# Designing a minibinder for a bacterial SET domain protein

The binder covers a mixed surface on its target, a bacterial SET domain-containing protein: strands near the N-terminus that expose hydrophobic side chains, bordered by positively charged arginines and lysines.

Target sequence: MTLYNSKNRNGLMVKRSSAGLGLFANKKIIQGTFITEYTGDLITTEEADKRGGKYLFRIDPKWVVDGKNRTNLARYINHCCRPNCEVIINRKMILIYALKDIMKGEEINYDYGKEYFLTYIKPHGCLCPYCKANGFLK

Starting binder, 91 residues: MGKENVYKLEDEDGNEHTLNIYDDDDDDDEGKSYFLVTLYKTEDDDDFVQILYVSDNPSGDPTEDELKEIIEILSKIVGKKFKLLKKVPVN

All structures and outcomes here are computed predictions, judged at the interface, rather than measurements. Each variant is built on the running best, initially the starting binder, and compared with it. Residues belong to the binder unless marked as the target's.

1. Would I regret ordering D29M/Q50Y? Probably; predicted binding gets worse. In the starting binder, loop residue D29 forms a salt bridge with target R70, and strand residue Q50 hydrogen-bonds to the backbone of target V14. The variant cannot be placed reliably, so neither mutation can be singled out.

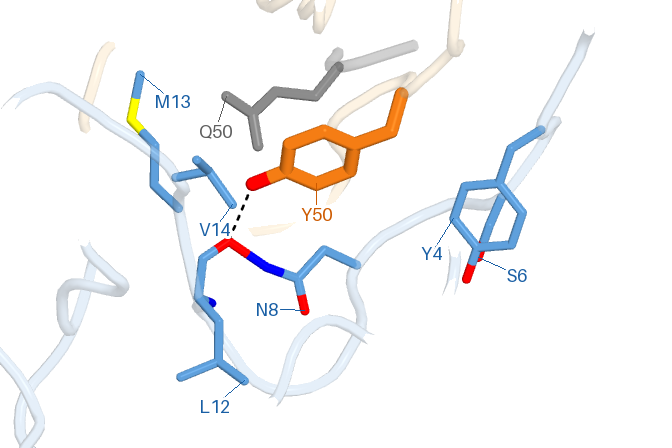
Q50Y near target Y4, M13 and V14, with the old side chain gray, the new one orange and target residues blue. Only one of the repeated predictions is pictured each time, with dashes for its possible hydrogen bonds; the text goes by what most predictions agree on, which may be fewer bonds.

2. What does L36I do to binding? It greatly enhances predicted binding, and the variant becomes the running best. Leucine at this strand position touches target V14 and L21. Isoleucine keeps only the former, while D24 gains contact with target Y76. A side chain branched near the backbone may suit the strand and let the nearby loop settle.

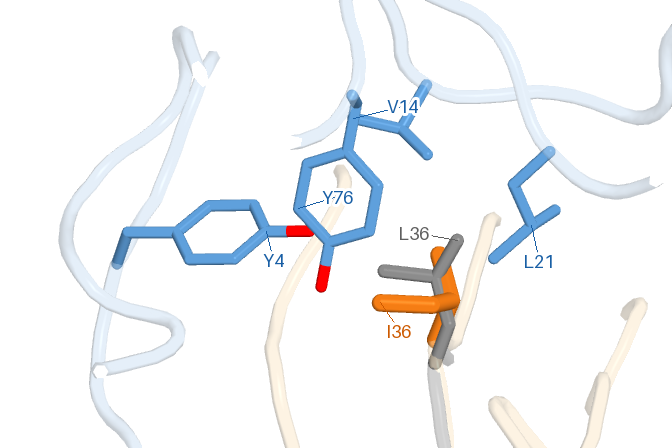
L36I among target Y4, V14, L21 and Y76.

3. If M1Q/V54F were the only difference from the running best, would binding stay the same? No, it is predicted to decrease. The binder's M1 only grazes target R16 and G20, and glutamine holds no lasting contact. Strand position 54 has none before or after, so the contacts explain little.

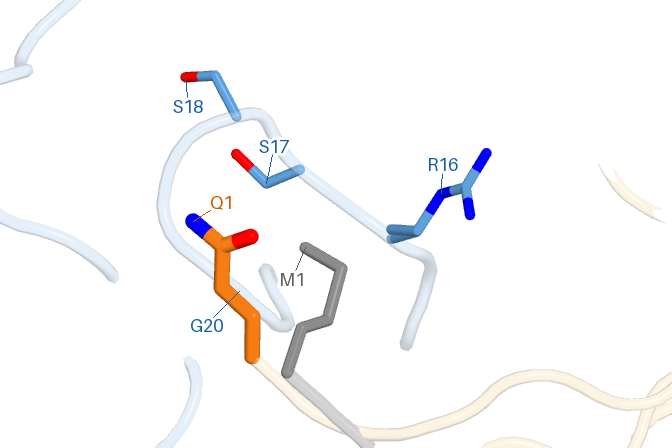
M1Q beside target R16, S17, S18 and G20.

4. Does E69M give the target a stronger partner? No, a roughly equivalent one is predicted, and the mutation is not kept. Helix residue E69 merely brushes target M1, and its replacement makes no persistent contact, as fits a peripheral position.

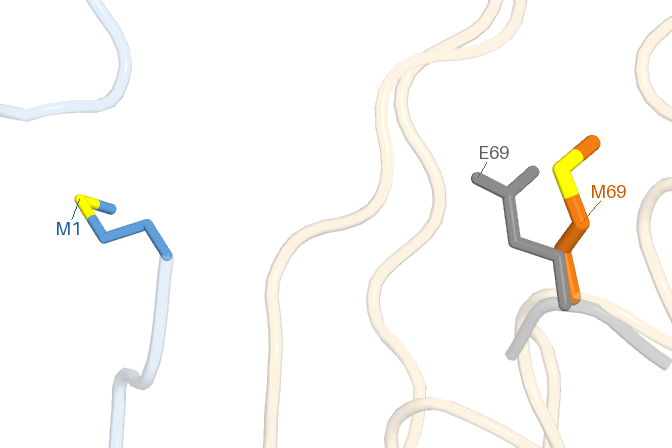
E69M near target M1.

5. Is D24E worth making? Probably not; binding is predicted to fall. Loop residue D24 forms salt bridges with target R70 and R75, hydrogen-bonds to target Y76 and rests against target L21. Glutamate keeps these but loses a backbone hydrogen bond with target R70. The charge is unchanged, so its extra length seems to fit less well.

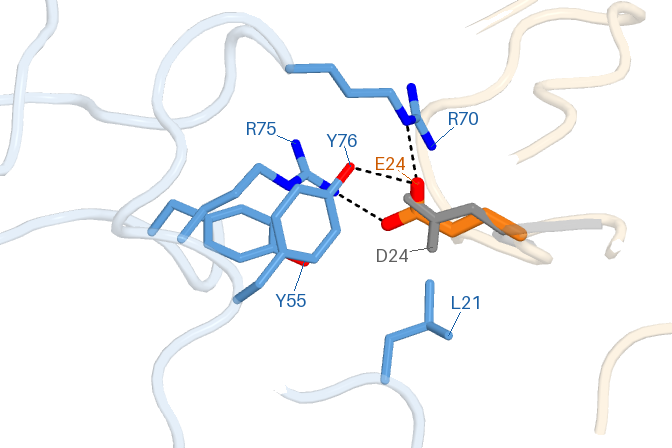
D24E among target L21, R70, R75 and Y76.

6. Will D45N/L52Y bind the target worse? Yes, worse in the prediction. Loop position 45 skims target N26 either way. Strand residue L52 lies against target L3, Y4 and R70, whereas tyrosine meets target Y76 instead. Despite some new contacts elsewhere, D24 loses its salt bridge to target R75, and D44 its backbone hydrogen bond to target K104. The larger ring may shift the fit, though its effect is not isolated.

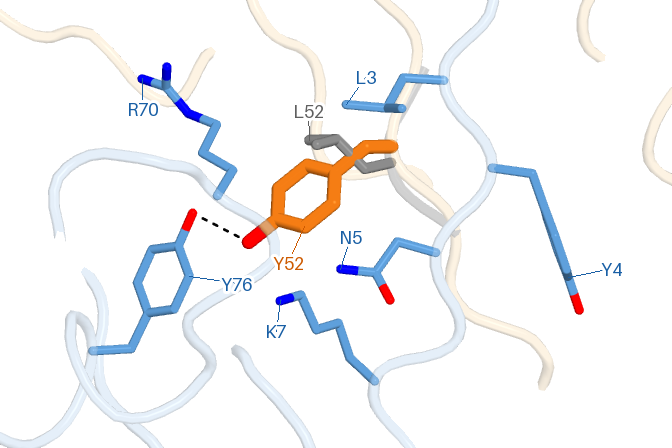
L52Y with target L3, Y4, R70 and Y76.

7. Would I regret choosing I36V/E69L? Not really; predicted binding is about unchanged, and the running best stays. Valine preserves the contact with target V14, position 69 loses its faint touch on target M1, and F48 picks up target S6. Valine branches like isoleucine, which may be why it is tolerated.

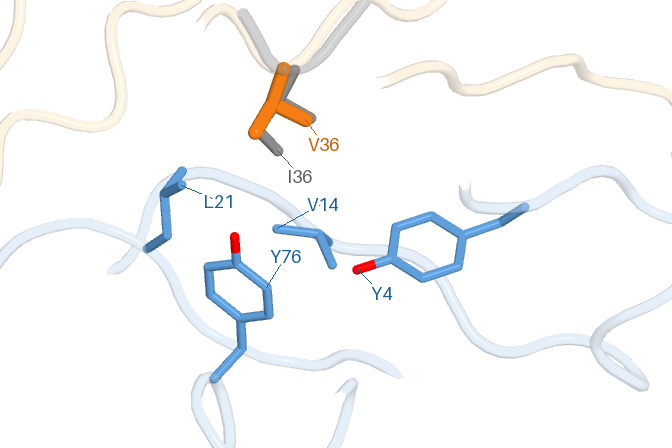
I36V among target Y4, V14, L21 and Y76.

8. What is the binding consequence of D25P/K41L? Binding is predicted to improve, and both loop mutations are carried forward. Position 25 only grazes target R70 before and after, position 41 has no stable contact, and D44 loses its backbone hydrogen bond to target K104. These contacts do not explain the gain. Proline might stiffen the loop between D24 and D26, but either mutation could be responsible.

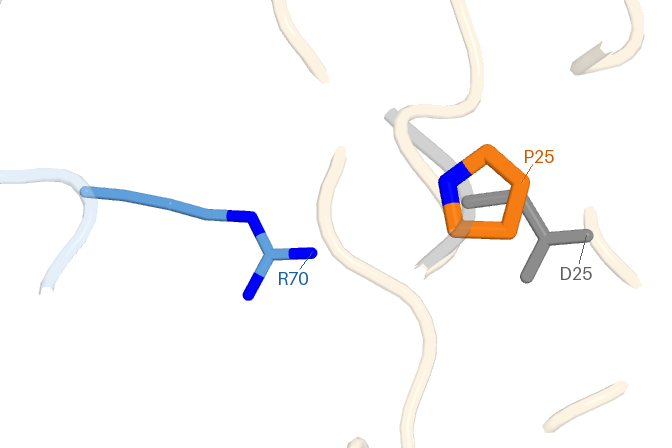
D25P beside target R70.

9. With E4Y/I36L as the only difference, would binding hold steady? No, it is predicted to drop sharply. Strand residue E4 trades its salt bridge with target R16 for tyrosine packing. Leucine regains target L21, while D24 loses its salt bridge to target R75 and its packing against target Y76. This mirrors variant 2, suggesting that leucine here unsettles D24.

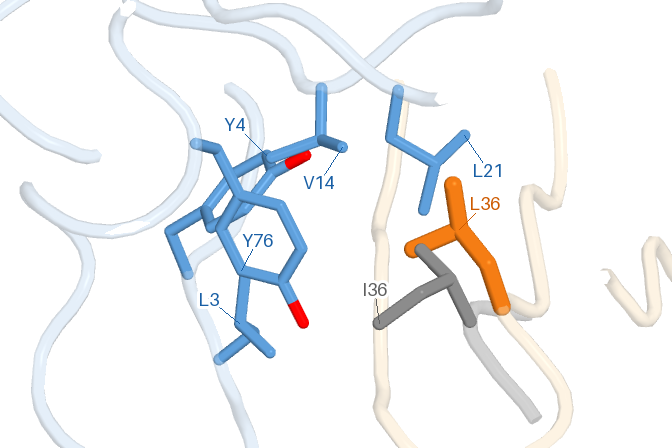
I36L among target V14, L21 and Y76.

10. Does E4K/F48P make a stronger partner than the running best? No, a weaker one is expected. Lysine loses the salt bridge to target R16 and brings a like charge near it. Strand residue F48 touches target N5, M13 and N26; proline keeps the last two, and D45 loses its backbone hydrogen bond to target N26. Charge reversal and strand distortion could both contribute.

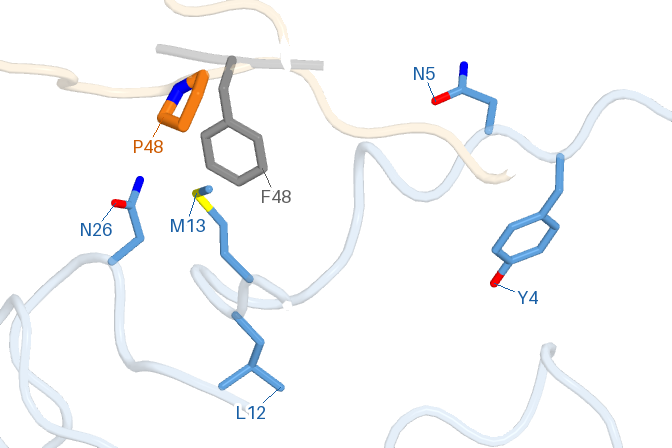
F48P near target N5, M13 and N26.

11. Is Q50Y/L52M worth a try? Probably not; a large fall in binding is predicted. Q50 and L52 pair backbone to backbone with target Y4 and M1, respectively. In the variant, position 50 pairs with target S6 and position 52 with target L3 and Y4, and the glutamine's hydrogen bond to the target V14 backbone disappears. The strand pairing appears to slip, through either mutation or both.

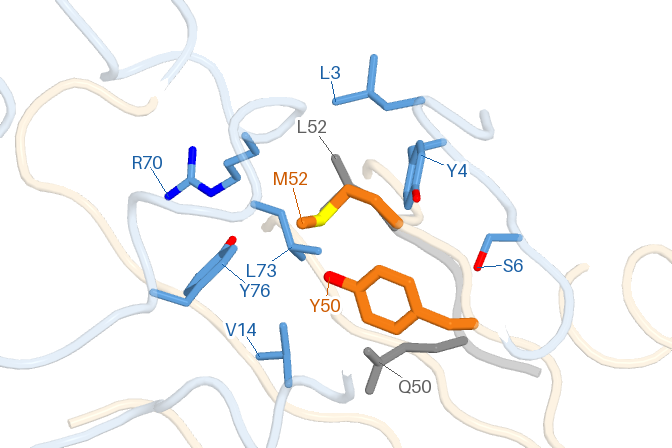
Q50Y/L52M with target L3, Y4, S6, V14 and R70.

12. Is E4Y alone going to bind worse? No, about equally in the model, and it is not kept. Tyrosine lies against target R16, perhaps making up for the lost salt bridge, and D44 regains its backbone hydrogen bond to target K104. This points to I36L as the main liability in variant 9.

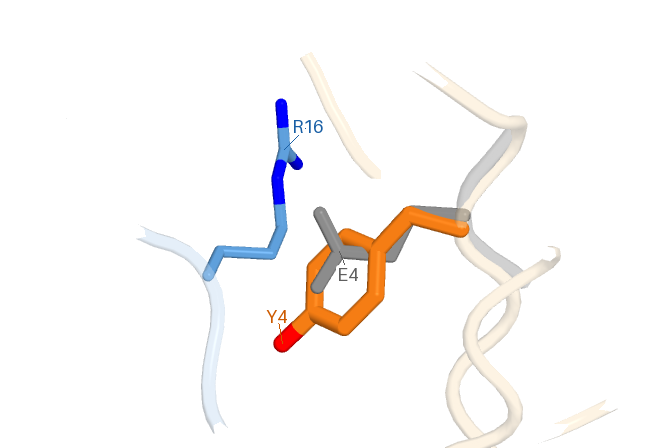
E4Y beside target R16.

13. Is Y22Q/Y34F an order I would regret? No, it improves predicted binding, and both strand mutations join the running best. Glutamine keeps the packing of Y22 against target R16 and L21 and adds a hydrogen bond to that arginine, a plausible source of the gain. Either ring at position 34 rests on target R70. The binder's M1 also gains contact with target G20.

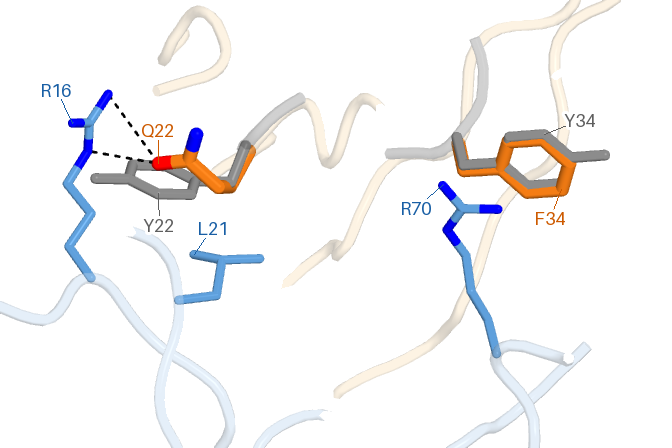
Y22Q/Y34F with target R16, L21 and R70.

14. How does Q22W/L52K affect binding? Predicted binding is greatly reduced, and no reliable complex emerges. Tryptophan removes the amide that hydrogen-bonds to target R16, while lysine puts a positive charge where L52 touches target R70. Bulk, repulsion or both may be responsible.

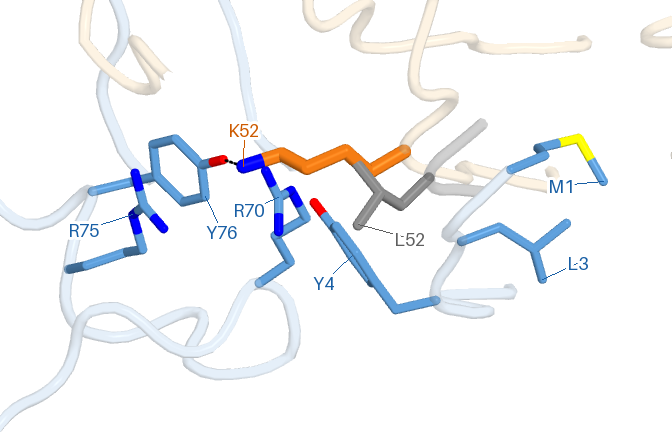
L52K near target L3, Y4, R70 and R75.

15. If F34Y were the only change, would binding remain the same? Yes, about the same is predicted, so F34 stays. Both rings lie against target R70, and the hydroxyl seems to matter little. By inference, Y22Q supplies the gain in variant 13.

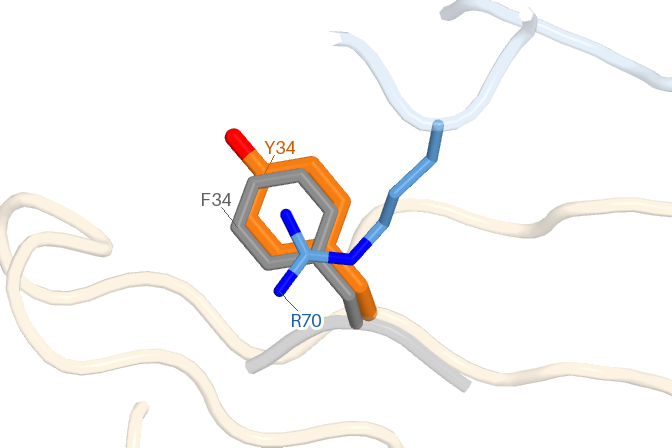
F34Y beside target R70.

16. Would D24W/I51T give the target a stronger partner? No, a far weaker one is predicted, with no dependable placement. Tryptophan cannot reproduce the salt bridges from D24 to target R70 and R75. Strand residue I51 only brushes target T2 and L3, making D24W the likelier cause, though it is not tested alone.

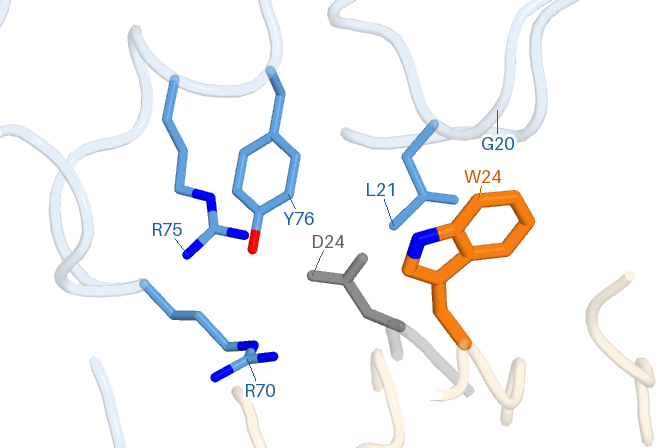
D24W among target L21, R70, R75 and Y76.

17. Is D24M/F48L worth making? Probably not; binding is predicted to fall steeply, and the bound arrangement is uncertain. Methionine removes the charge facing target R70 and R75, while leucine replaces the ring that meets target S6, M13 and N26. The result fits a need for aspartate at position 24, but F48L may share the cost.

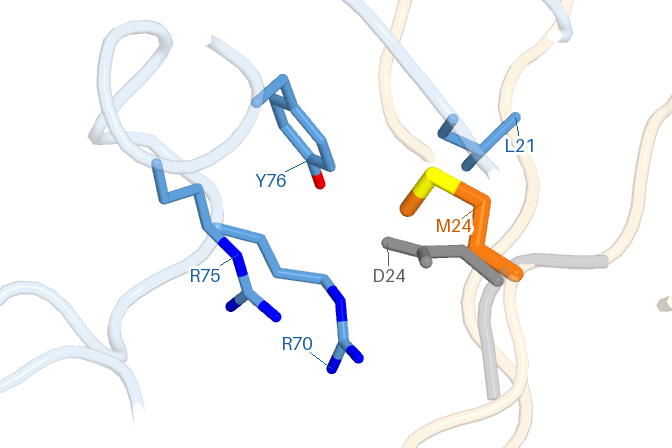
D24M among target L21, R70, R75 and Y76.

The best design overall is variant 13, which carries Y22Q/D25P/Y34F/L36I/K41L and is predicted to bind far better than the starting binder.

Final sequence: MGKENVYKLEDEDGNEHTLNIQDDPDDDDEGKSFFIVTLYLTEDDDDFVQILYVSDNPSGDPTEDELKEIIEILSKIVGKKFKLLKKVPVN

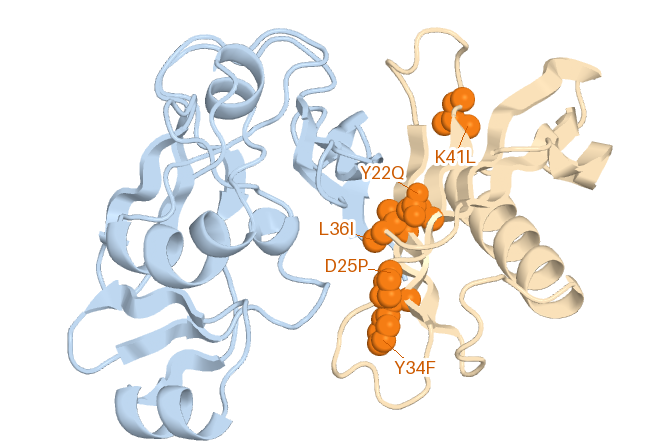
The final complex, with the target pale blue, the binder pale orange and side chains that differ from the start as orange spheres.

The predictions favor an acidic loop facing the target's basic patch. D24 bridges target R70 and R75 and hydrogen-bonds to target Y76, supported by salt bridges from D26 and D29. Position 24 prefers the short aspartate, even over glutamate. Proline beside it and leucine at 41 are favored as a pair.

On the strands, the predictions favor isoleucine or valine at 36 against target V14, and glutamine at 22 to hydrogen-bond with target R16. Position 34 accepts phenylalanine or tyrosine against target R70, and position 4 accepts glutamate or tyrosine against target R16. F48, Q50 and L52 are best retained along the target's N-terminal strands, although that evidence comes from paired mutations.

The clearest things to avoid are leucine at 36 and a longer or uncharged side chain at 24. With less certainty, the predictions also disfavor lysine near the target's arginines, tryptophan at 22, proline at 48 and tyrosine at 50 or 52.